# Nanobody substitutions against a DUF6881 domain-containing protein

Target, a DUF6881 domain-containing protein from Hyphomicrobiales: MALAVDYIKVGWKQNALDTPLLLYSELDDKRWEVRKVEVFPDGSLGYADRSTPEGTTFLSLEPLPTLLQIALMPEFDAVAITKDEFETIWLKATVRTSEA

Starting nanobody (VHH), numbered sequentially along its chain: QVQLQESGGGLVQAGGSLRLSCAASGGTISDYIMGWFRQAPGKEREFVAASGSSSGAAYYADSVRGRFTISRDNAKNTVYLEMNSLKPEDTAVYYCAATTNVIPSRYYSRGYDFWGQGTQVTVSS

Predicted starting complex, target first:
């Protein structure tokens, strides 16, 4: 069976200014994060990938649960997104930190 | 529901070493992401280290990287924090924490569901 790369967006229902509101993840066929973007309340973006796992954020230490499993957690909203939607936020996070 | 108990804190001279232990009961540490946090008087609780259960990967705060090591002993159901080259700035209550929730980054205390009571580490100059 072929395993597809998955893209998800998770909303974290909380009010702390120094923690993310949204987490975007690119997942491999075993649900390990390959890339991640975090969106903070002030509009700032954090990112991580396998070559830069320690920045303002870092990749998950575990495979991510399925969307159904995440939906059972009351502090989160979670949806599947397209690769194009992930690439859009990834570009914003990486272009904003490197060059214009 | 897992319960966590830290031990091994105490008074140590700058440059010294301590090993903290976090014994778990009511749950198996291999099911959890485990973390260490610390809180100095008048300051917010800050991230120290975190360990994944399945990958062996660990992350550290910049202030402790190279000096502290998080490790696990699944047979004893215990997580350790080996602290070397201690500085007065490391003085704090140290907390062990656990979560099955892998979604938030492990730099954030809000991402952990279960907490120990803390153990005091005091580093004298």
């Amino acid at each position: 069976m072929a395993l597809a790369v998955d893209y998800i967006k998770v909303g974290w229902k909380q009010n702390a200014l120094d923690t993310p509101l949204l987490l975007y993840s690119e997942l491999d066929d075993k649900r390990w994060e390959v890339r991640k973007v975090e969106v903070f309340p002030d509009g700032s973006l954090g990112y991580a990938d396998r070559s830069t796992p320690e920045g303002t954020t870092f990749l998950s230490l575990e495979p991510l649960p399925t969307l159904l499993q995440i939906a059972l957690m009351p502090e989160f909203d979670a949806v599947a997104i397209t690769k194009d939607e992930f690439e859009t936020i990834w570009l914003k996070a990486t272009v904003r930190t490197s060059e214009a | 529901q897992v319960q966590l108990q830290e031990s091994g804190g105490g008074l140590v001279q700058a440059g010294g070493s301590l090993r903290l232990s976090c014994a778990a009961s009511g749950g198996t540490i291999s099911d959890y992401i485990m973390g260490w946090f610390r809180q100095a008087p008048g300051k917010e609780r800050e991230f120290v280290a975190a360990s994944g259960s399945s990958s062996g990967a660990a992350y550290y705060a910049d202030s402790v990287r190279g000096r502290f090591t998080i490790s696990r002993d699944n047979a004893k159901n215990t997580v350790y924090l080996e602290m070397n080259s201690l500085k007065p700035e490391d003085t704090a209550v140290y907390y062990c924490a656990a979560t099955t929730n892998v979604i938030p980054s492990r730099y954030y205390s809000r991402g952990y569901d279960f907490w120990g009571q803390g153990t005091q580490v005091t580093v004298s100059s």

All structures and binding effects here were predicted from computer models, not measured.

## 1. Y59R + V102P + I103L

The binder's CDR2 Tyr59 lay against target Phe58, Leu59 and Leu61. In CDR3, Val102 touched target Glu62, Leu64 and Pro65, and Ile103 touched Val10, Leu64, Ile70 and Phe76.

This variant was a better predicted binder and became the template. Arg59 and Pro102 preserved their predecessors' backbone hydrogen bonds, while Leu103 settled against target Pro65, Ile70, Met73 and Phe76. No single substitution could be credited.

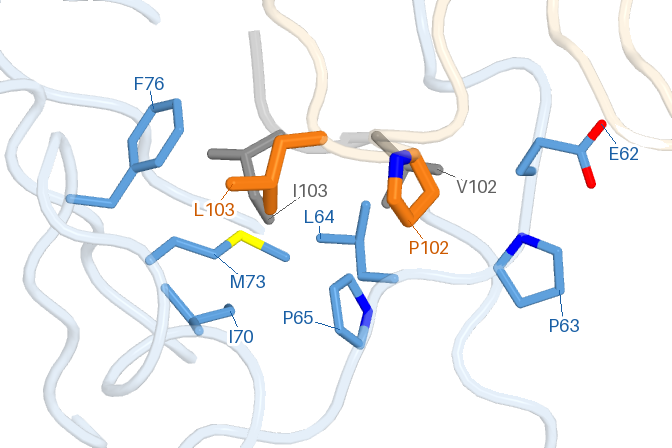
I103L and V102P near target Glu62, Pro65, Ile70 and Phe76, with old side chains gray, new ones orange and target residues blue. The close-ups each come from a single predicted structure, whose polar contacts are dashed; only those that persist from model to model count as bonds in the text.

## 2. S53A

In CDR2, Ser53 hydrogen-bonded to target Glu62 through both backbone and side chain.

The substitution was predicted to be harmless but was not kept. Ala53 retained the backbone bond, suggesting that the hydroxyl was dispensable.

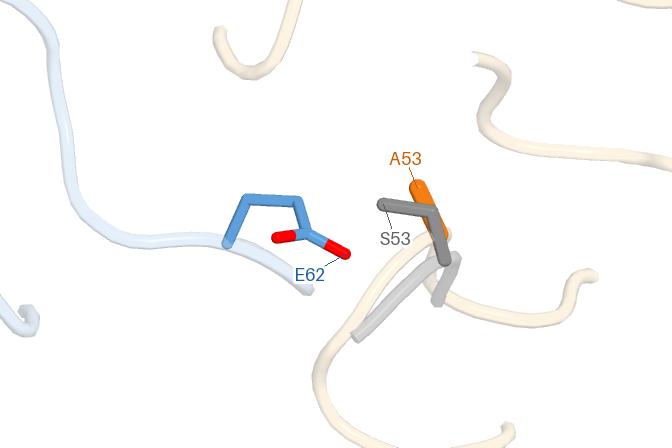
S53A beside target Glu62.

## 3. R106S

Arg106 in CDR3 only grazed target Leu61.

Serine was predicted to improve binding and entered the template. It made just marginal contact with target Phe58 and Leu61, so new contacts did not explain the gain. Removing a long, charged side chain with no partner may have helped.

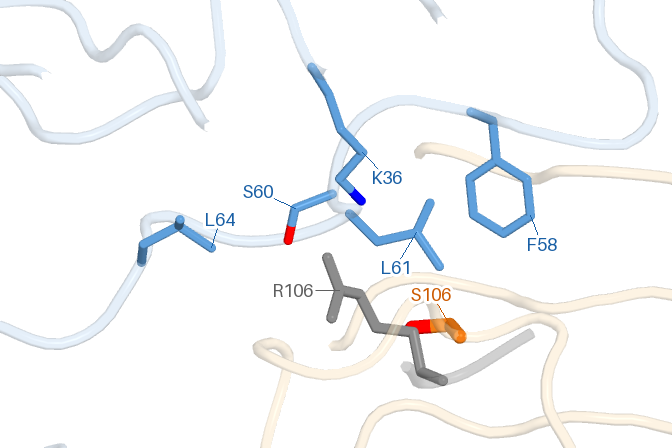
R106S near target Phe58, Ser60 and Leu61.

## 4. R59Q + L103F + Y108T

Binder Arg59 rested on target Phe58 and Leu61, and Leu103 on the hydrophobic patch around Ile70. Tyr108 in CDR3 covered target Trp12, Thr19, Pro20 and Phe40 and hydrogen-bonded to Glu38.

The combination was expected to reduce affinity and was dropped. Gln59 and Phe103 remained well engaged, but Thr108 scarcely reached the target. Losing the tyrosine's ring and hydroxyl was a plausible cause, though it was not isolated.

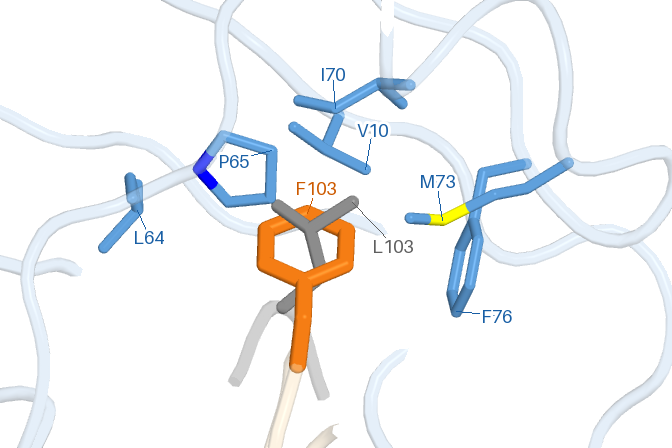
L103F among target Val10, Leu64, Pro65, Ile70 and Phe76.

## 5. A58Y + S105L + Y107Q

Ala58 in CDR2 brushed target Leu61. In CDR3, Ser105 had no steady partner, and Tyr107 leaned on target Thr56 and Phe58.

Predicted binding was about the same, and the template stood. Tyr58 stayed peripheral, Leu105 reached target Trp12, Leu23 and Phe76, and Gln107 bonded to the backbone of Thr56 and Phe58. Binder Pro102 lost target Glu62 and Pro104 shifted off Phe76, perhaps offsetting the gains.

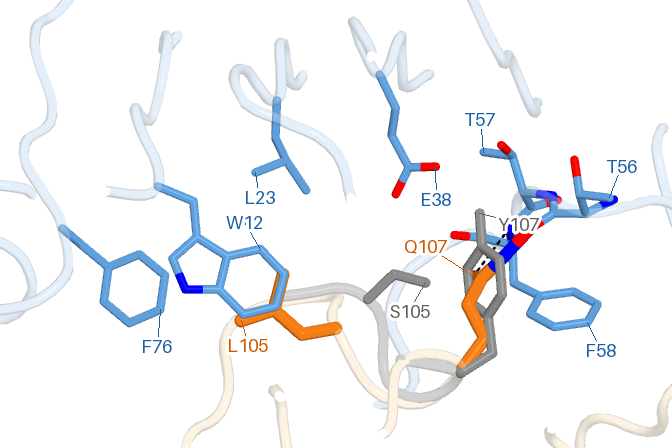
Y107Q and S105L near target Trp12, Leu23, Thr56, Phe58 and Phe76.

## 6. G52N

Gly52 in CDR2 sat at the edge of contact with target Leu61 and Glu62.

Asparagine was predicted to impair binding and was discarded. It touched both residues and bonded to the target Leu61 backbone, but binder Ser54 lost its backbone bond to Glu62, and Ser55 its bond to Leu61. The side chain may have crowded the loop.

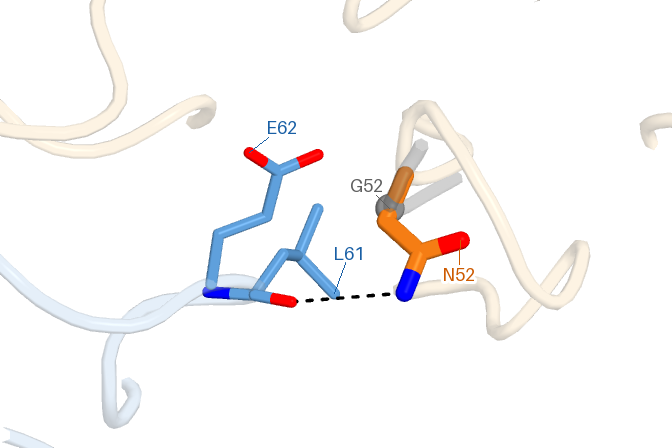
G52N beside target Leu61 and Glu62.

## 7. G52P

Proline replaced the same binder glycine, which faintly touched target Leu61 and Glu62.

This was predicted to be harmless, and the template kept glycine. Pro52 rested on both residues. The bonds lost with asparagine disappeared here too, so their loss alone could not explain that penalty. A compact ring may simply have fitted better.

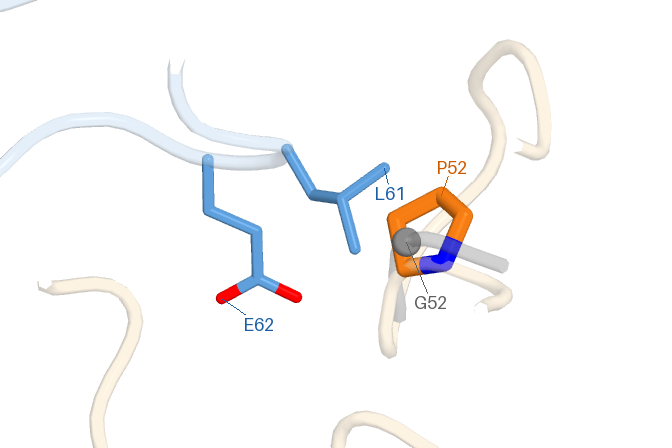
G52P beside target Leu61 and Glu62.

## 8. G52L

Leucine took the place of binder Gly52, again at the margin of target Leu61 and Glu62.

The variant was a far poorer predicted binder and was dropped. Leu52 met target Leu61, but binder Ile33 came off Glu62, Phe47 came off Phe58, and Ser55 lost its bond to Leu61. A projecting side chain probably pushed the surfaces apart.

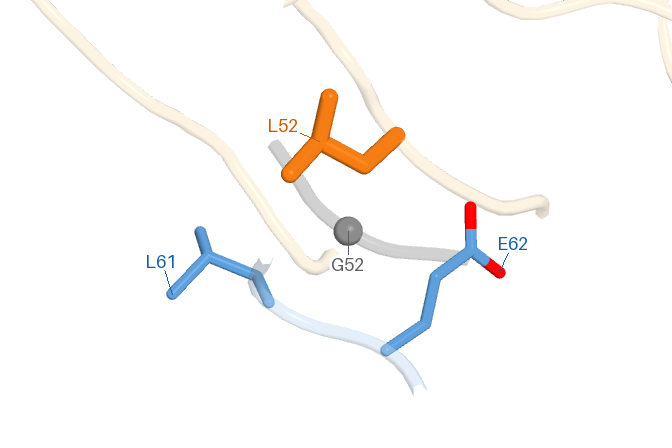
G52L beside target Leu61 and Glu62.

## 9. S53H + S106F + R110F

Binder Ser53 bonded to target Glu62, Ser106 skimmed Phe58 and Leu61, and CDR3 Arg110 lay on Trp12 and Ala16.

Together the substitutions were predicted to be harmful and were not kept. His53 retained the backbone bond, Phe106 contacted target Phe58, Ser60 and Leu61, and Phe110 touched Trp12 and Thr19. Binder Ser55 lost its bond to target Leu61, and Tyr108 left Phe40. The added rings may have disturbed their neighbours.

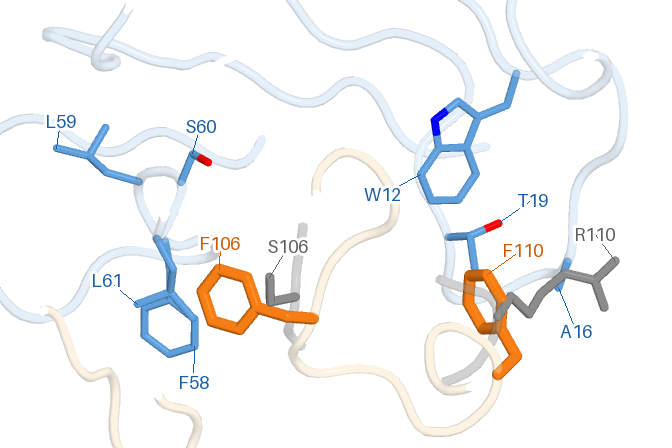
R110F and S106F near target Trp12, Thr19, Phe58, Ser60 and Leu61.

## 10. I33F + G52S + L103F

Ile33 in CDR1 touched target Glu62, binder Gly52 grazed Leu61 and Glu62, and Leu103 occupied the patch around Ile70.

This variant was expected to reduce affinity and was set aside. Phe33 and Ser52 both met target Leu61, and Phe103 added Val10. However, binder Ser53 and Ser54 lost their backbone bonds to target Glu62. Crowding near CDR2 was possible, although Phe103 could not be cleared.

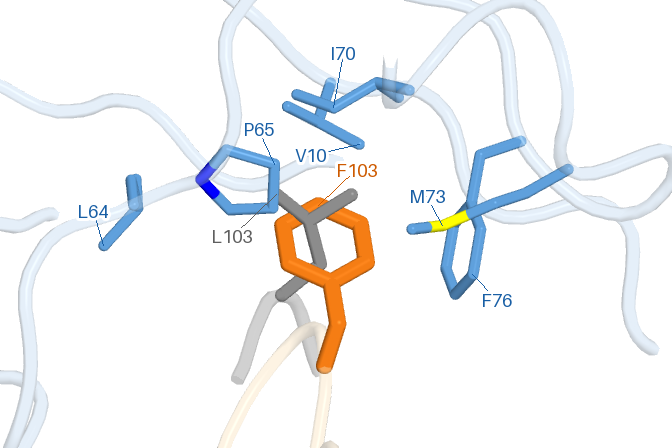
L103F near target Val10, Pro65, Ile70, Met73 and Phe76.

## 11. S105G

Binder Ser105 made no lasting contact with the target.

Glycine left predicted binding essentially unchanged and was not adopted. It found no partner either, suggesting that the serine side chain contributed little.

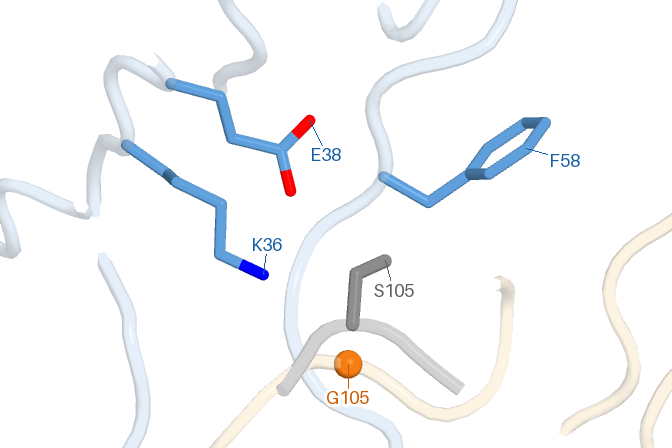
S105G near target Lys36, Glu38 and Phe58.

## 12. R59Y

Binder Arg59 lay across target Phe58 and Leu61.

Restoring the original tyrosine was predicted to be helpful, and this variant became the template. Tyr59 packed against target Glu54 and Phe58 and hydrogen-bonded to the backbone of Glu54 and Gly55. Framework Arg65 gained a bond to the target Pro53 backbone. A ring with a polar tip apparently suited this loop, so the gain in variant 1 probably came from CDR3.

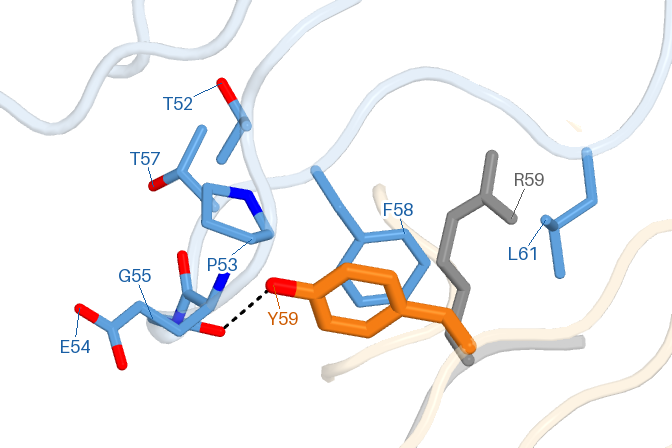
R59Y near target Glu54, Gly55, Phe58 and Leu61.

## 13. A57Y + S106F + Y107W

Ala57 in CDR2 barely reached target Leu61. Binder Ser106 now rested on target Phe58, and Tyr107 on Thr56 and Phe58.

The set was predicted to impair binding severely and was discarded. Tyr57 reached target Trp32, Phe106 met Ser60 and Leu61, and Trp107 added a bond to the Thr56 backbone. These contacts did not explain the loss, though Phe106 had now appeared in two poorer variants.

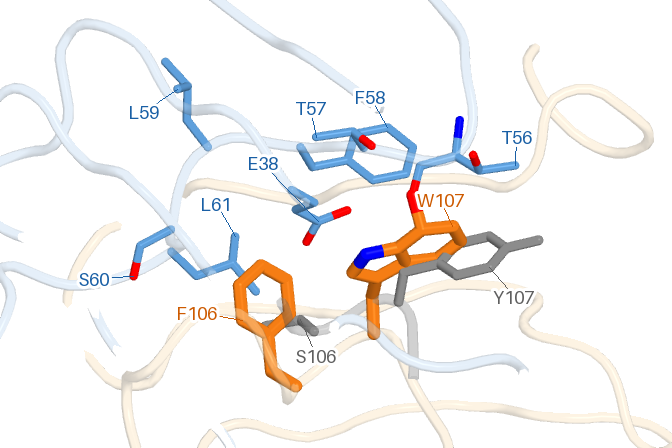
Y107W and S106F near target Thr56, Phe58, Ser60 and Leu61.

## 14. R110S

Binder Arg110 touched target Trp12, Ala16 and Thr19 and formed a salt bridge with Asp18.

Serine gave a poorer predicted binder, so arginine stayed. Ser110 held only the Trp12 contact. This acidic edge of the target probably rewarded arginine's reach and positive charge.

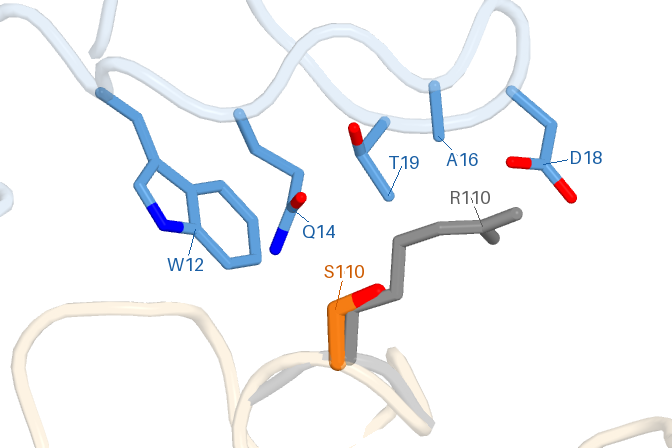
R110S near target Trp12, Ala16, Asp18 and Thr19.

## 15. P104V

Pro104 in CDR3 sat against target Trp12 and Phe76.

Valine was expected to reduce affinity sharply and was rejected. It touched the same aromatic residues, so the contacts offered little explanation. Proline's ring may have held CDR3 in a favorable shape.

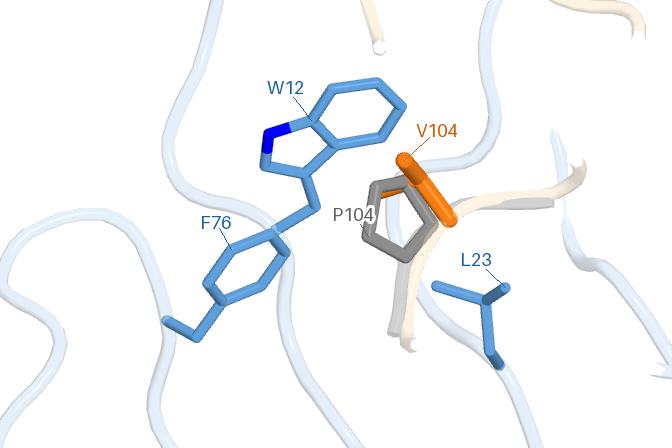
P104V near target Trp12, Leu23 and Phe76.

## 16. Y59R + L103W + S105P

Binder Tyr59 engaged target Glu54, Gly55 and Phe58. Leu103 touched target Pro65, Ile70, Met73 and Phe76, while Ser105 had only glancing contacts.

The combination was predicted to improve binding and became the template. Trp103 kept leucine's partners and added target Val10, Leu23 and Leu64, and Pro105 also met Leu23. Arg59 bonded to the backbone of target Leu59 and Ser60, and binder Tyr107 gained bonds to Lys36 and Glu38. Since tyrosine had outperformed arginine at 59, fuller hydrophobic packing or a stiffer CDR3 seemed the likelier cause, though neither was isolated.

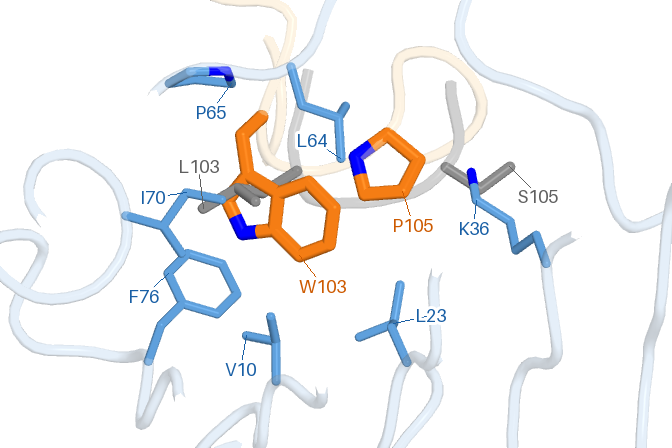
L103W and S105P near target Val10, Leu23, Leu64, Ile70 and Phe76.

## 17. A57M

Binder Ala57 made only faint contact with target Leu61.

Methionine was predicted to be harmless but was not retained. It reached target Trp32 and Leu61, while binder Ser54 lost its side-chain bond to Glu62. The two effects may have cancelled.

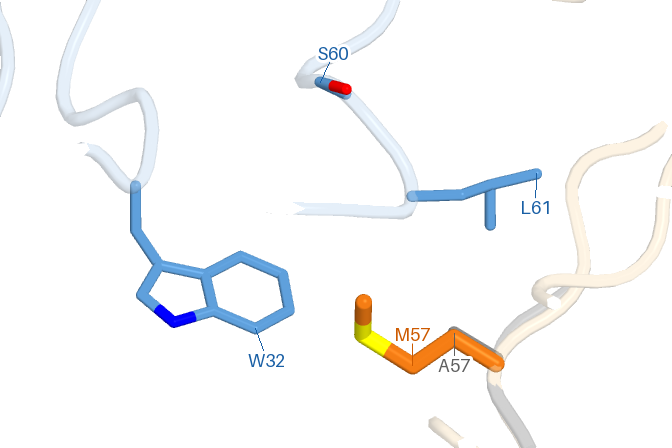
A57M near target Trp32, Ser60 and Leu61.

## What the predictions favor

The best design came from variant 16 and carried Y59R + V102P + I103W + S105P + R106S. It was a far better predicted binder than the start, with a confidently modelled interface.

Final sequence: QVQLQESGGGLVQAGGSLRLSCAASGGTISDYIMGWFRQAPGKEREFVAASGSSSGAARYADSVRGRFTISRDNAKNTVYLEMNSLKPEDTAVYYCAATTNPWPPSYYSRGYDFWGQGTQVTVSS

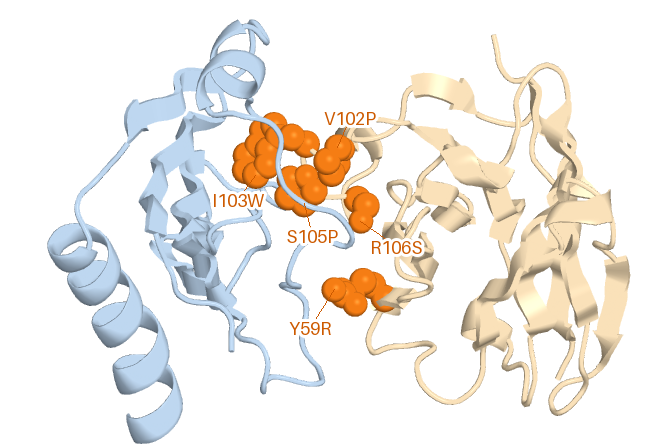
The final complex, with the target pale blue, the binder pale orange and side chains that differ from the start as orange spheres.

The predictions favor a CDR3 that covers the target's hydrophobic patch, from Val10 and Leu23 to Ile70 and Phe76. The best design did this with Trp103 amid prolines, of which Pro104 had the clearest support. Binder Tyr107 and Tyr108 supplied rings for packing and hydrogen bonds to target Glu38. Position 106 favored a small serine, and position 110 a long, positive arginine, which finally paired with target Glu75.

In CDR2, the predictions favor glycine or compact proline at 52, with the backbone of 53 and 54 bonding to target Glu62. Position 59 suited a side chain that both packs on target Phe58 and bonds to nearby backbone. Tyrosine won the direct comparison there, although the best design carried arginine.

The changes to avoid are projecting side chains at binder position 52, valine at 104, loss of Arg110 and, less certainly, phenylalanine at 106 or a small residue at 108. Extra contacts alone often brought no predicted gain.